# Minibinder variants against Setaria thioredoxin

The target was thioredoxin from Setaria.

Target sequence: MAGLKENAQAKLAVIYFSASWCGPCRFIEPALKQMASTFADVEFIKIDVDELAEVAGEWKVEAMPTFILVKRGKEVSRVVGANKGELERNVEKQRLLISA

Starting binder sequence: SKELAKKYAEEIKKELKKMLKKAKDEDKLLAILIYAYAVKQIKKNADDEKKMKKILEKVKKKGFSREELEKSSFKNQ

The predicted pose of the binder on its target:
């Protein structure tokens, strides 16, 4: 019986807000690609804030990089700054939680 | 061409803005995923205007599956 795995629709997404002028963003991206490979059940989405200011405004993003963890369209956590370890810990925690 | 791809990317951005104005929280993530996928596909098919038109039409109808959107994620770049 696979009952506890039935909530696959609560899939975690990480919205990565970046900008071309953001040096730290460039340096953390290899780690992000590694995390995306490691956490295959997690969706990683890159948004350029200069191209999509409306999305950044909607999520109240004020610094680059910012990573917003989302389930069912709602923010469940965020990490501000290029902190690889903090981001990885948050992703691992949130991807394993079954309920919002 | 780059100019043609830029034109279609701008049209897709207009569609995203419409979706965000009307969207509830759950639909906003869907709108962002559709945008990211469609722009990536436009850039890949910059020399095929038929394909770019099909991509724009899919955006207007929200005709992408979740599976398709997942394949265009950051990790597959």
């Amino acid at each position: 019986m696979a009952g506890l795995k039935e909530n696959a629709q609560a899939k975690l997404a990480v919205i990565y807000f970046s900008a071309s002028w953001c040096g730290p963003c460039r340096f953390i991206e290899p780690a992000l690609k590694q995390m995306a490979s490691t956490f295959a059940d997690v969706e990683f989405i890159k948004i350029d804030v200069d191209e999509l200011a409306e999305v950044a405004g909607e999520w109240k993003v004020e610094a680059m990089p910012t990573f917003i963890l989302v389930k069912r369209g709602k923010e469940v956590s965020r990490v501000v700054g290029a902190n690889k370890g903090e981001l990885e810990r948050n992703v691992e925690k949130q991807r394993l939680l079954i309920s919002a | 061409s780059k100019e043609l791809a830029k034109k279609y990317a701008e049209e897709i951005k207009k569609e995203l803005k419409k979706m965000l104005k009307k969207a509830k929280d759950e639909d906003k993530l869907l709108a962002i995923l559709i945008y990211a996928y469609a722009v990536k596909q436009i850039k890949k098919n910059a020399d095929d205007e038929k394909k770019m038109k099909k991509i724009l039409e899919k955006v207007k109808k929200k005709g992408f599956s979740r599976e398709e959107l997942e394949k265009s994620s950051f990790k597959n770049q």

All structures and outcomes here were computed rather than measured, so experiments could tell a different story.

## The tail loop and the target's Phe44

The first variant, Ile32→Val/Glu70→Asn/Phe74→Leu, was expected to bind about as well as the starting design. Val32 kept the hydrophobic contacts with the target's Ile47, Val55 and Trp59, while Asn70 gave up a salt bridge to target Lys11. Leu74 lost the ring's reach to target Glu29, Leu32, Lys33 and Lys46, but still lay against Phe44 and made a backbone hydrogen bond with it. That bond may have mattered more than side-chain bulk. The starting design was retained.

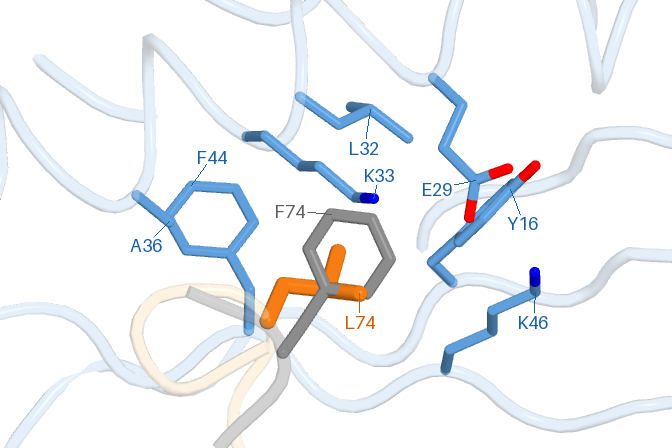
Phe74→Leu near target Leu32, Lys33, Phe44 and Lys46, with the old side chain in gray, the new one in orange and target residues in blue. Only one of the repeated predictions is pictured each time, with dashes for its possible hydrogen bonds; some don't hold up in repeat predictions, and the text doesn't count them.

## Helices 1 and 2 and the target's Leu52 and Glu54

Leu16→Glu/Lys17→Arg/Glu26→Asp had a neutral predicted effect and was not adopted. In helix 1, Leu16 had rested on the target's Leu52, and Lys17 had formed a salt bridge with its Glu54. Glu26, in helix 2, had only grazed the target. The variant could not be placed reliably, so it was unclear whether arginine kept the bridge.

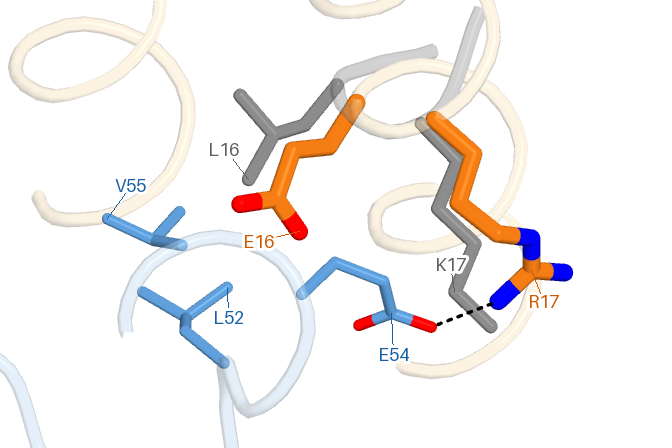
Leu16→Glu and Lys17→Arg beside target Leu52, Glu54 and Val55.

The predicted effect of Tyr35→Arg/Glu70→Ala was negative. Tyr35 had covered the target's Leu52, and Glu70 had paired with its Lys11. No dependable bound structure emerged. Since the first variant had tolerated losing that salt bridge, exchanging a ring for a charge beside a leucine seemed the likelier cost.

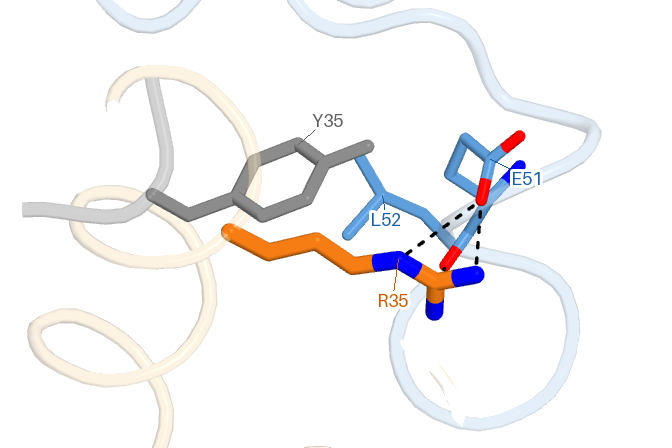
Tyr35→Arg with target Glu51 and Leu52.

Lys17→Arg/Asp25→Pro/Leu69→Asn was also expected to be a weaker binder. Binder Asp25 and Leu69 had been at the fringe of the interface, and Arg17, replacing the partner of target Glu54, had already appeared in a neutral variant. Proline or the lost leucine may have disturbed the binder's own helices, but the modelled complex was too uncertain to say.

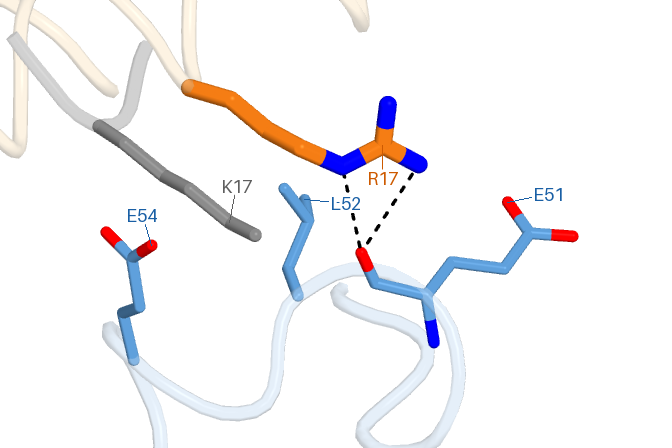
Lys17→Arg near target Glu51, Leu52 and Glu54.

For Leu33→Tyr/Tyr35→Lys/Glu70→Lys, the predicted effect was negative, leaving the starting design in place. The changes put a larger ring where Leu33 had met target Ile45, a charge where Tyr35 had met target Leu52, and a like charge where Glu70 had met target Lys11. Any of these could have been costly, and there was no trustworthy placement to tell them apart.

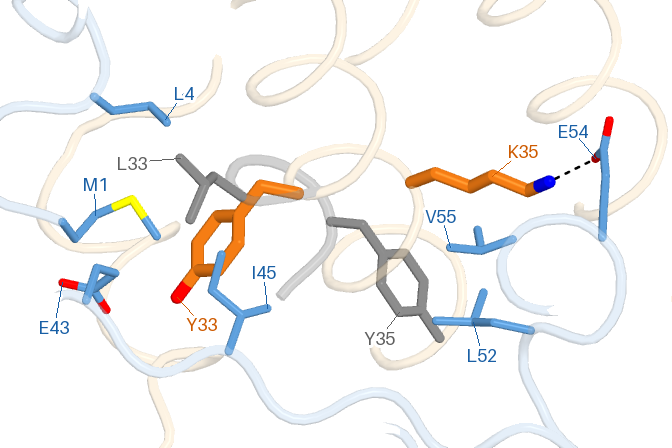
Leu33→Tyr and Tyr35→Lys with target Glu43, Ile45, Leu52 and Val55.

## The Ile45–Trp59 patch and the neighboring tail

Leu29→Val/Leu33→Asn was expected to be a stronger binder and became the best design so far. Where Leu29 had touched the target's Gly73, the shorter valine settled against its Ala13. Asn33 stayed on target Ile45 and added a hydrogen bond to Glu43. Farther along helix 2, binder Val39 reached target Glu51 and Leu52, and binder Lys43 reached Glu51, although Leu16 left target Leu52 and Ile32 left target Ile47. The smaller side chains may have let the helix seat differently.

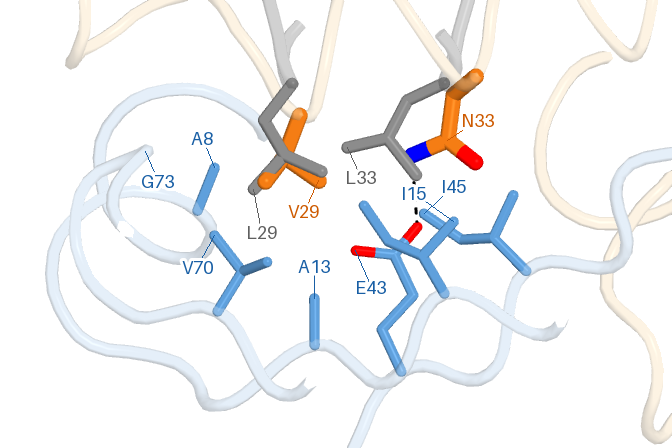
Leu29→Val and Leu33→Asn among target Ala13, Glu43, Ile45, Val70 and Gly73.

Arg66→Leu/Lys75→Ile had a negative predicted effect and was dropped. Neither residue at position 66 held a lasting contact. Ile75 touched the target's Ser37 as well as Ala36, which lysine had already reached, but binder Val39 and Lys43 lost their new contacts around target Glu51. Isoleucine also cannot donate side-chain hydrogen bonds to the nearby target backbone, which may have counted against it.

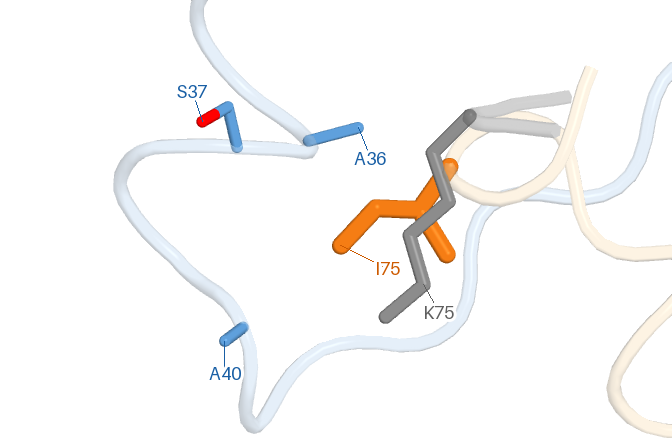
Lys75→Ile beside target Ala36, Ser37 and Ala40.

With Ile32→Thr/Ser73→Asn, the predicted effect was positive, and both changes were carried forward. Ile32 had made only nonpolar contacts with the target's Ile45, Val55 and Trp59. Thr32 lay against target Ile47 and hydrogen-bonded to Trp59, a plausible fit because threonine offers both a methyl group and a hydroxyl. Asn73 bonded to the backbone of target Phe44, where serine had had no steady partner. Binder Lys28 also traded its salt bridge with target Glu58 for a hydrogen bond to that residue's backbone and contact with Trp59.

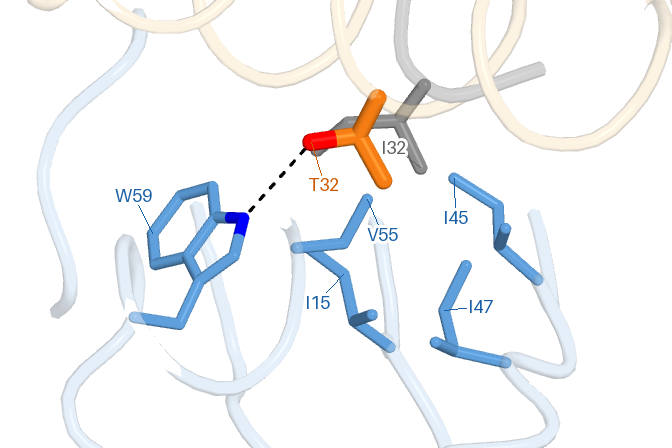
Ile32→Thr among target Ile15, Ile45, Ile47, Val55 and Trp59.

Lys54→Glu/Ser72→Met was expected to be a stronger binder still, and it became the best design so far. The contacts did not explain why. Binder position 54, in helix 3, stayed clear of the target, and Met72 only brushed target Phe44, Ile45 and Lys46, which serine had not held. Binder Glu70 even moved close to the like-charged target Glu43.

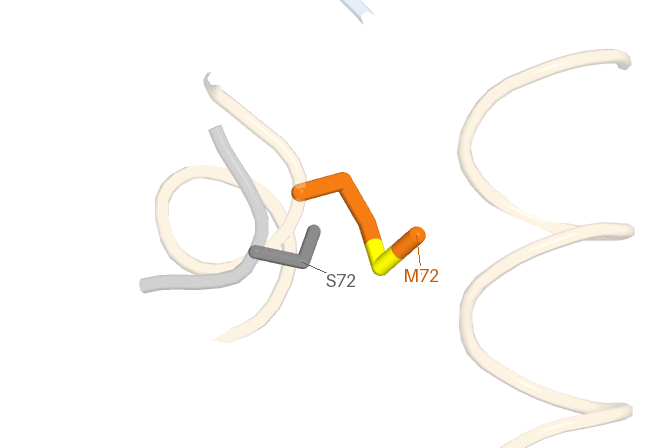
Ser72→Met, with no target residue near enough to be drawn.

The predicted effect of Lys13→Arg/Phe74→Ile/Lys75→Arg was positive, and these changes were kept too. Lys75 had hydrogen-bonded to the backbone of target Ala40, whereas Arg75 bonded to the backbone at Ala36, Phe39, Ala40 and Val42. Arginine's broad guanidinium group suits the exposed carbonyls where a helix gives way to a loop, so it was a plausible source of the gain. Ile74 lost touch with target Glu29 and Leu32 but preserved the backbone bond to Phe44. Arg13 just reached target Glu51, which lysine had no longer held.

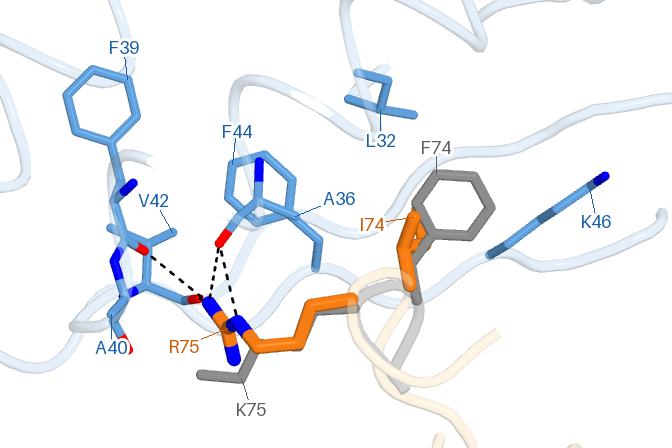
Phe74→Ile and Lys75→Arg with target Ala36, Phe39, Ala40, Val42, Phe44 and Lys46.

## Along the target's Glu51–Trp59 stretch

Tyr35→Ile/Val39→His/Ile74→Val was expected to be a weaker binder and was set aside. Tyr35 had by then spanned the target's Leu52, Glu54 and Val55, but isoleucine reached only Val55, suggesting that this surface needed a broad side chain. His39 kept valine's contact with target Leu52 and added Glu51. Val74 retained the bond to target Phe44 while exchanging Lys46 for Leu32 and Ala36.

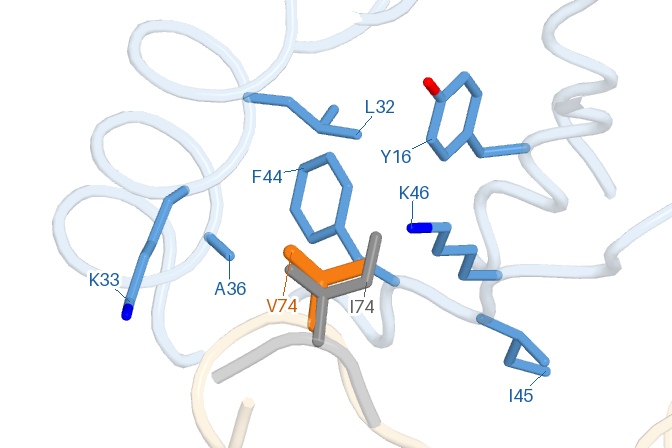
Ile74→Val near target Leu32, Lys33, Ala36, Phe44 and Lys46.

Lys17→Ile/Glu26→His/Lys28→Ala had a strongly negative predicted effect and was discarded. Lys17 had paired with target Glu54, and Lys28 had lain on target Trp59 while bonding to the backbone of Glu58. Binder Glu26 had been marginal. No reliable complex was obtained, but removing both lysines from an acidic face was a reasonable explanation.

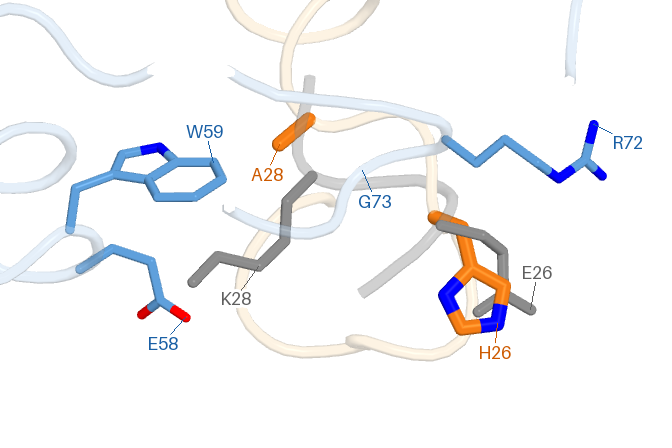
Lys28→Ala and Glu26→His near target Glu58, Trp59, Arg72 and Gly73.

Lys17→Leu/Leu20→Glu/Ile74→Leu was likewise expected to be a much weaker binder and was not kept. Its placement was uncertain. Leucine at position 74, beside target Phe44, had been tolerated in the first variant, which pointed toward helix 1. There, the salt bridge to target Glu54 was no longer possible, and an acid replaced Leu20, which had nestled among target Glu54, Val55 and Glu58.

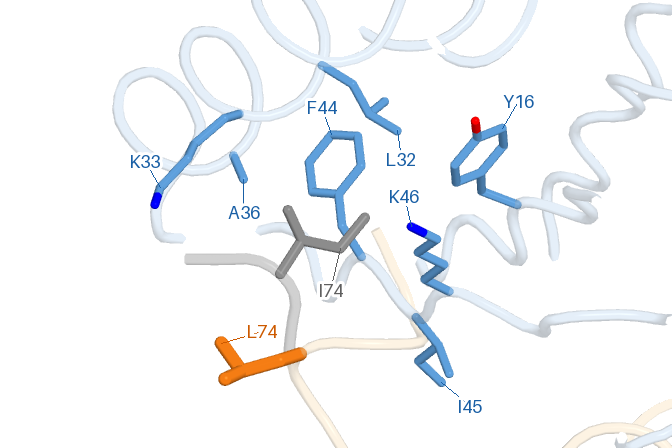
Ile74→Leu, laid onto the earlier design's pose, with target Lys33, Phe44 and Lys46.

## Helix 2 and the target's hydrophobic face

The predicted effect of Arg13→Glu/Val29→Ala/Met72→Asp was strongly negative, so the best design so far stood. Val29 had touched the target's Ala13, Trp59 and Val70, while alanine kept only Val70 and probably underfilled the site. Glu13 and Asp72 lost their predecessors' light contacts and added negative charge near target Glu51 and Glu43, respectively. Binder Arg75 also lost its bond to target Ala40.

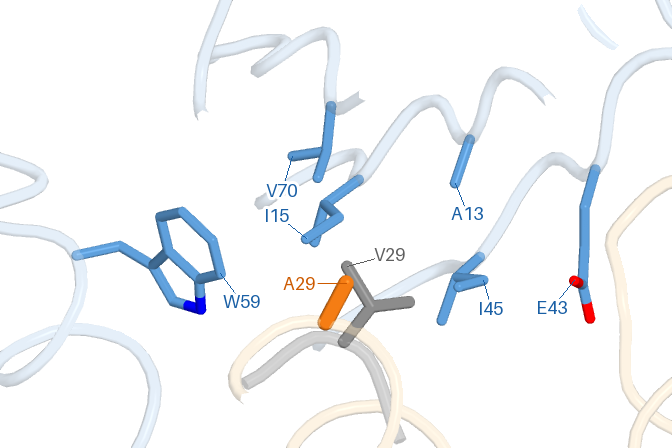
Val29→Ala among target Ala13, Ile45, Trp59 and Val70.

Val29→Leu/Thr32→Ile, which restored two starting residues, was expected to be a far weaker binder and was rejected. Leu29 kept target Ala13 and gained Ile45 but lost Trp59 and Val70. Ile32 still touched target Trp59 but could not hydrogen-bond to it. Binder Lys28 came off that tryptophan, and binder Leu20 came off target Val55. The added bulk apparently spoiled the fit, despite a new salt bridge between binder Arg13 and target Glu54.

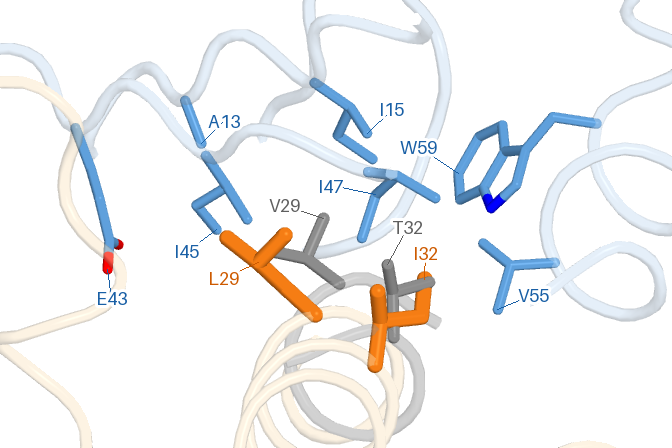
Val29→Leu and Thr32→Ile with target Ala13, Ile45, Ile47, Val55 and Trp59.

Tyr35→Arg/Asn73→Val had a large negative predicted effect and was not carried forward. Asn73 had by then been only loosely associated with target Val42, Glu43 and Phe44, whereas Tyr35 had covered target Leu52, Glu54 and Val55. The new contacts could not be established, but the result matched the earlier losses when a charge replaced this ring.

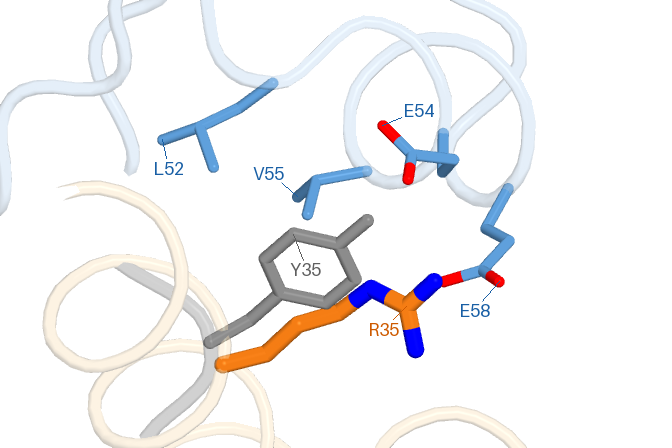
Tyr35→Arg beside target Leu52, Glu54, Val55 and Glu58.

Asn33→Leu/Tyr35→Phe/Lys58→Arg was expected to be a stronger binder and was adopted. Phe35 kept tyrosine's contacts with target Leu52, Glu54 and Val55, suggesting that the hydroxyl was dispensable. Leu33 stayed on target Ile45 without asparagine's hydrogen bond to Glu43, so that bond was evidently not essential. Binder position 58 remained away from the target, while Arg13 gained a salt bridge to target Glu54 and a hydrogen bond to the backbone of Glu51. No single change could be credited.

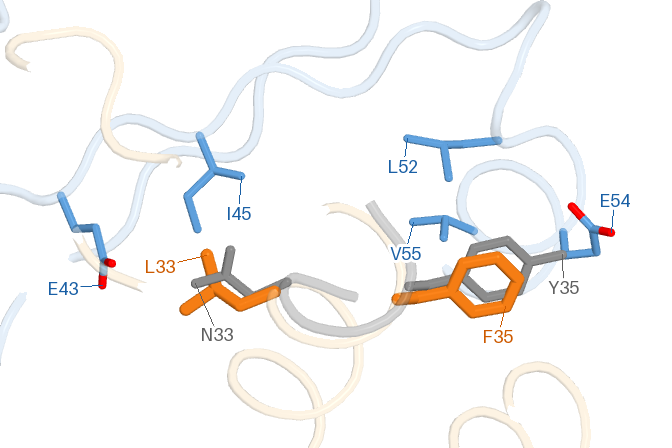
Tyr35→Phe and Asn33→Leu with target Glu43, Ile45, Leu52, Glu54 and Val55.

## The whole interface

That last variant was the best overall. It was expected to be a much stronger binder than the starting design, and its interface was modelled with confidence.

Final binder sequence: SKELAKKYAEEIRKELKKMLKKAKDEDKVLATLIFAYAVKQIKKNADDEKKMKEILERVKKKGFSREELEKMNIRNQ

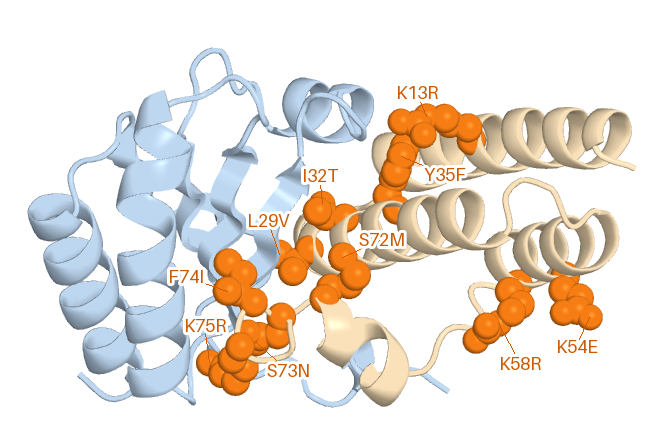
The final complex, with the target in pale blue, the binder in pale orange and side chains that differ from the start as orange spheres.

The predictions favored a closely fitted helix 2 on the target's hydrophobic face. This meant valine at binder position 29 against target Val70, threonine at 32 against Ile47 and Val55 with a hydrogen bond to Trp59, leucine at 33 on Ile45, and an aromatic ring at 35 across Leu52, Glu54 and Val55. Around this core, they favored the binder's basic Arg13, Lys17, Lys28 and Lys43 facing the target's acidic Glu51, Glu54 and Glu58, with binder Leu20 covering target Val55. In the tail, they favored a hydrophobic residue at 74, its backbone bonded to target Phe44, and arginine at 75 to engage the target backbone from Ala36 to Val42.

Because changes always came in groups, the cautions were inferences. The predictions argued against losing the ring at binder position 35, putting alanine at 29, or returning to the bulkier leucine and isoleucine at 29 and 32. They also disfavored isoleucine at 75, removing the positive charges at 17 and 28, and placing acids at 13 or 20, opposite the target's glutamates.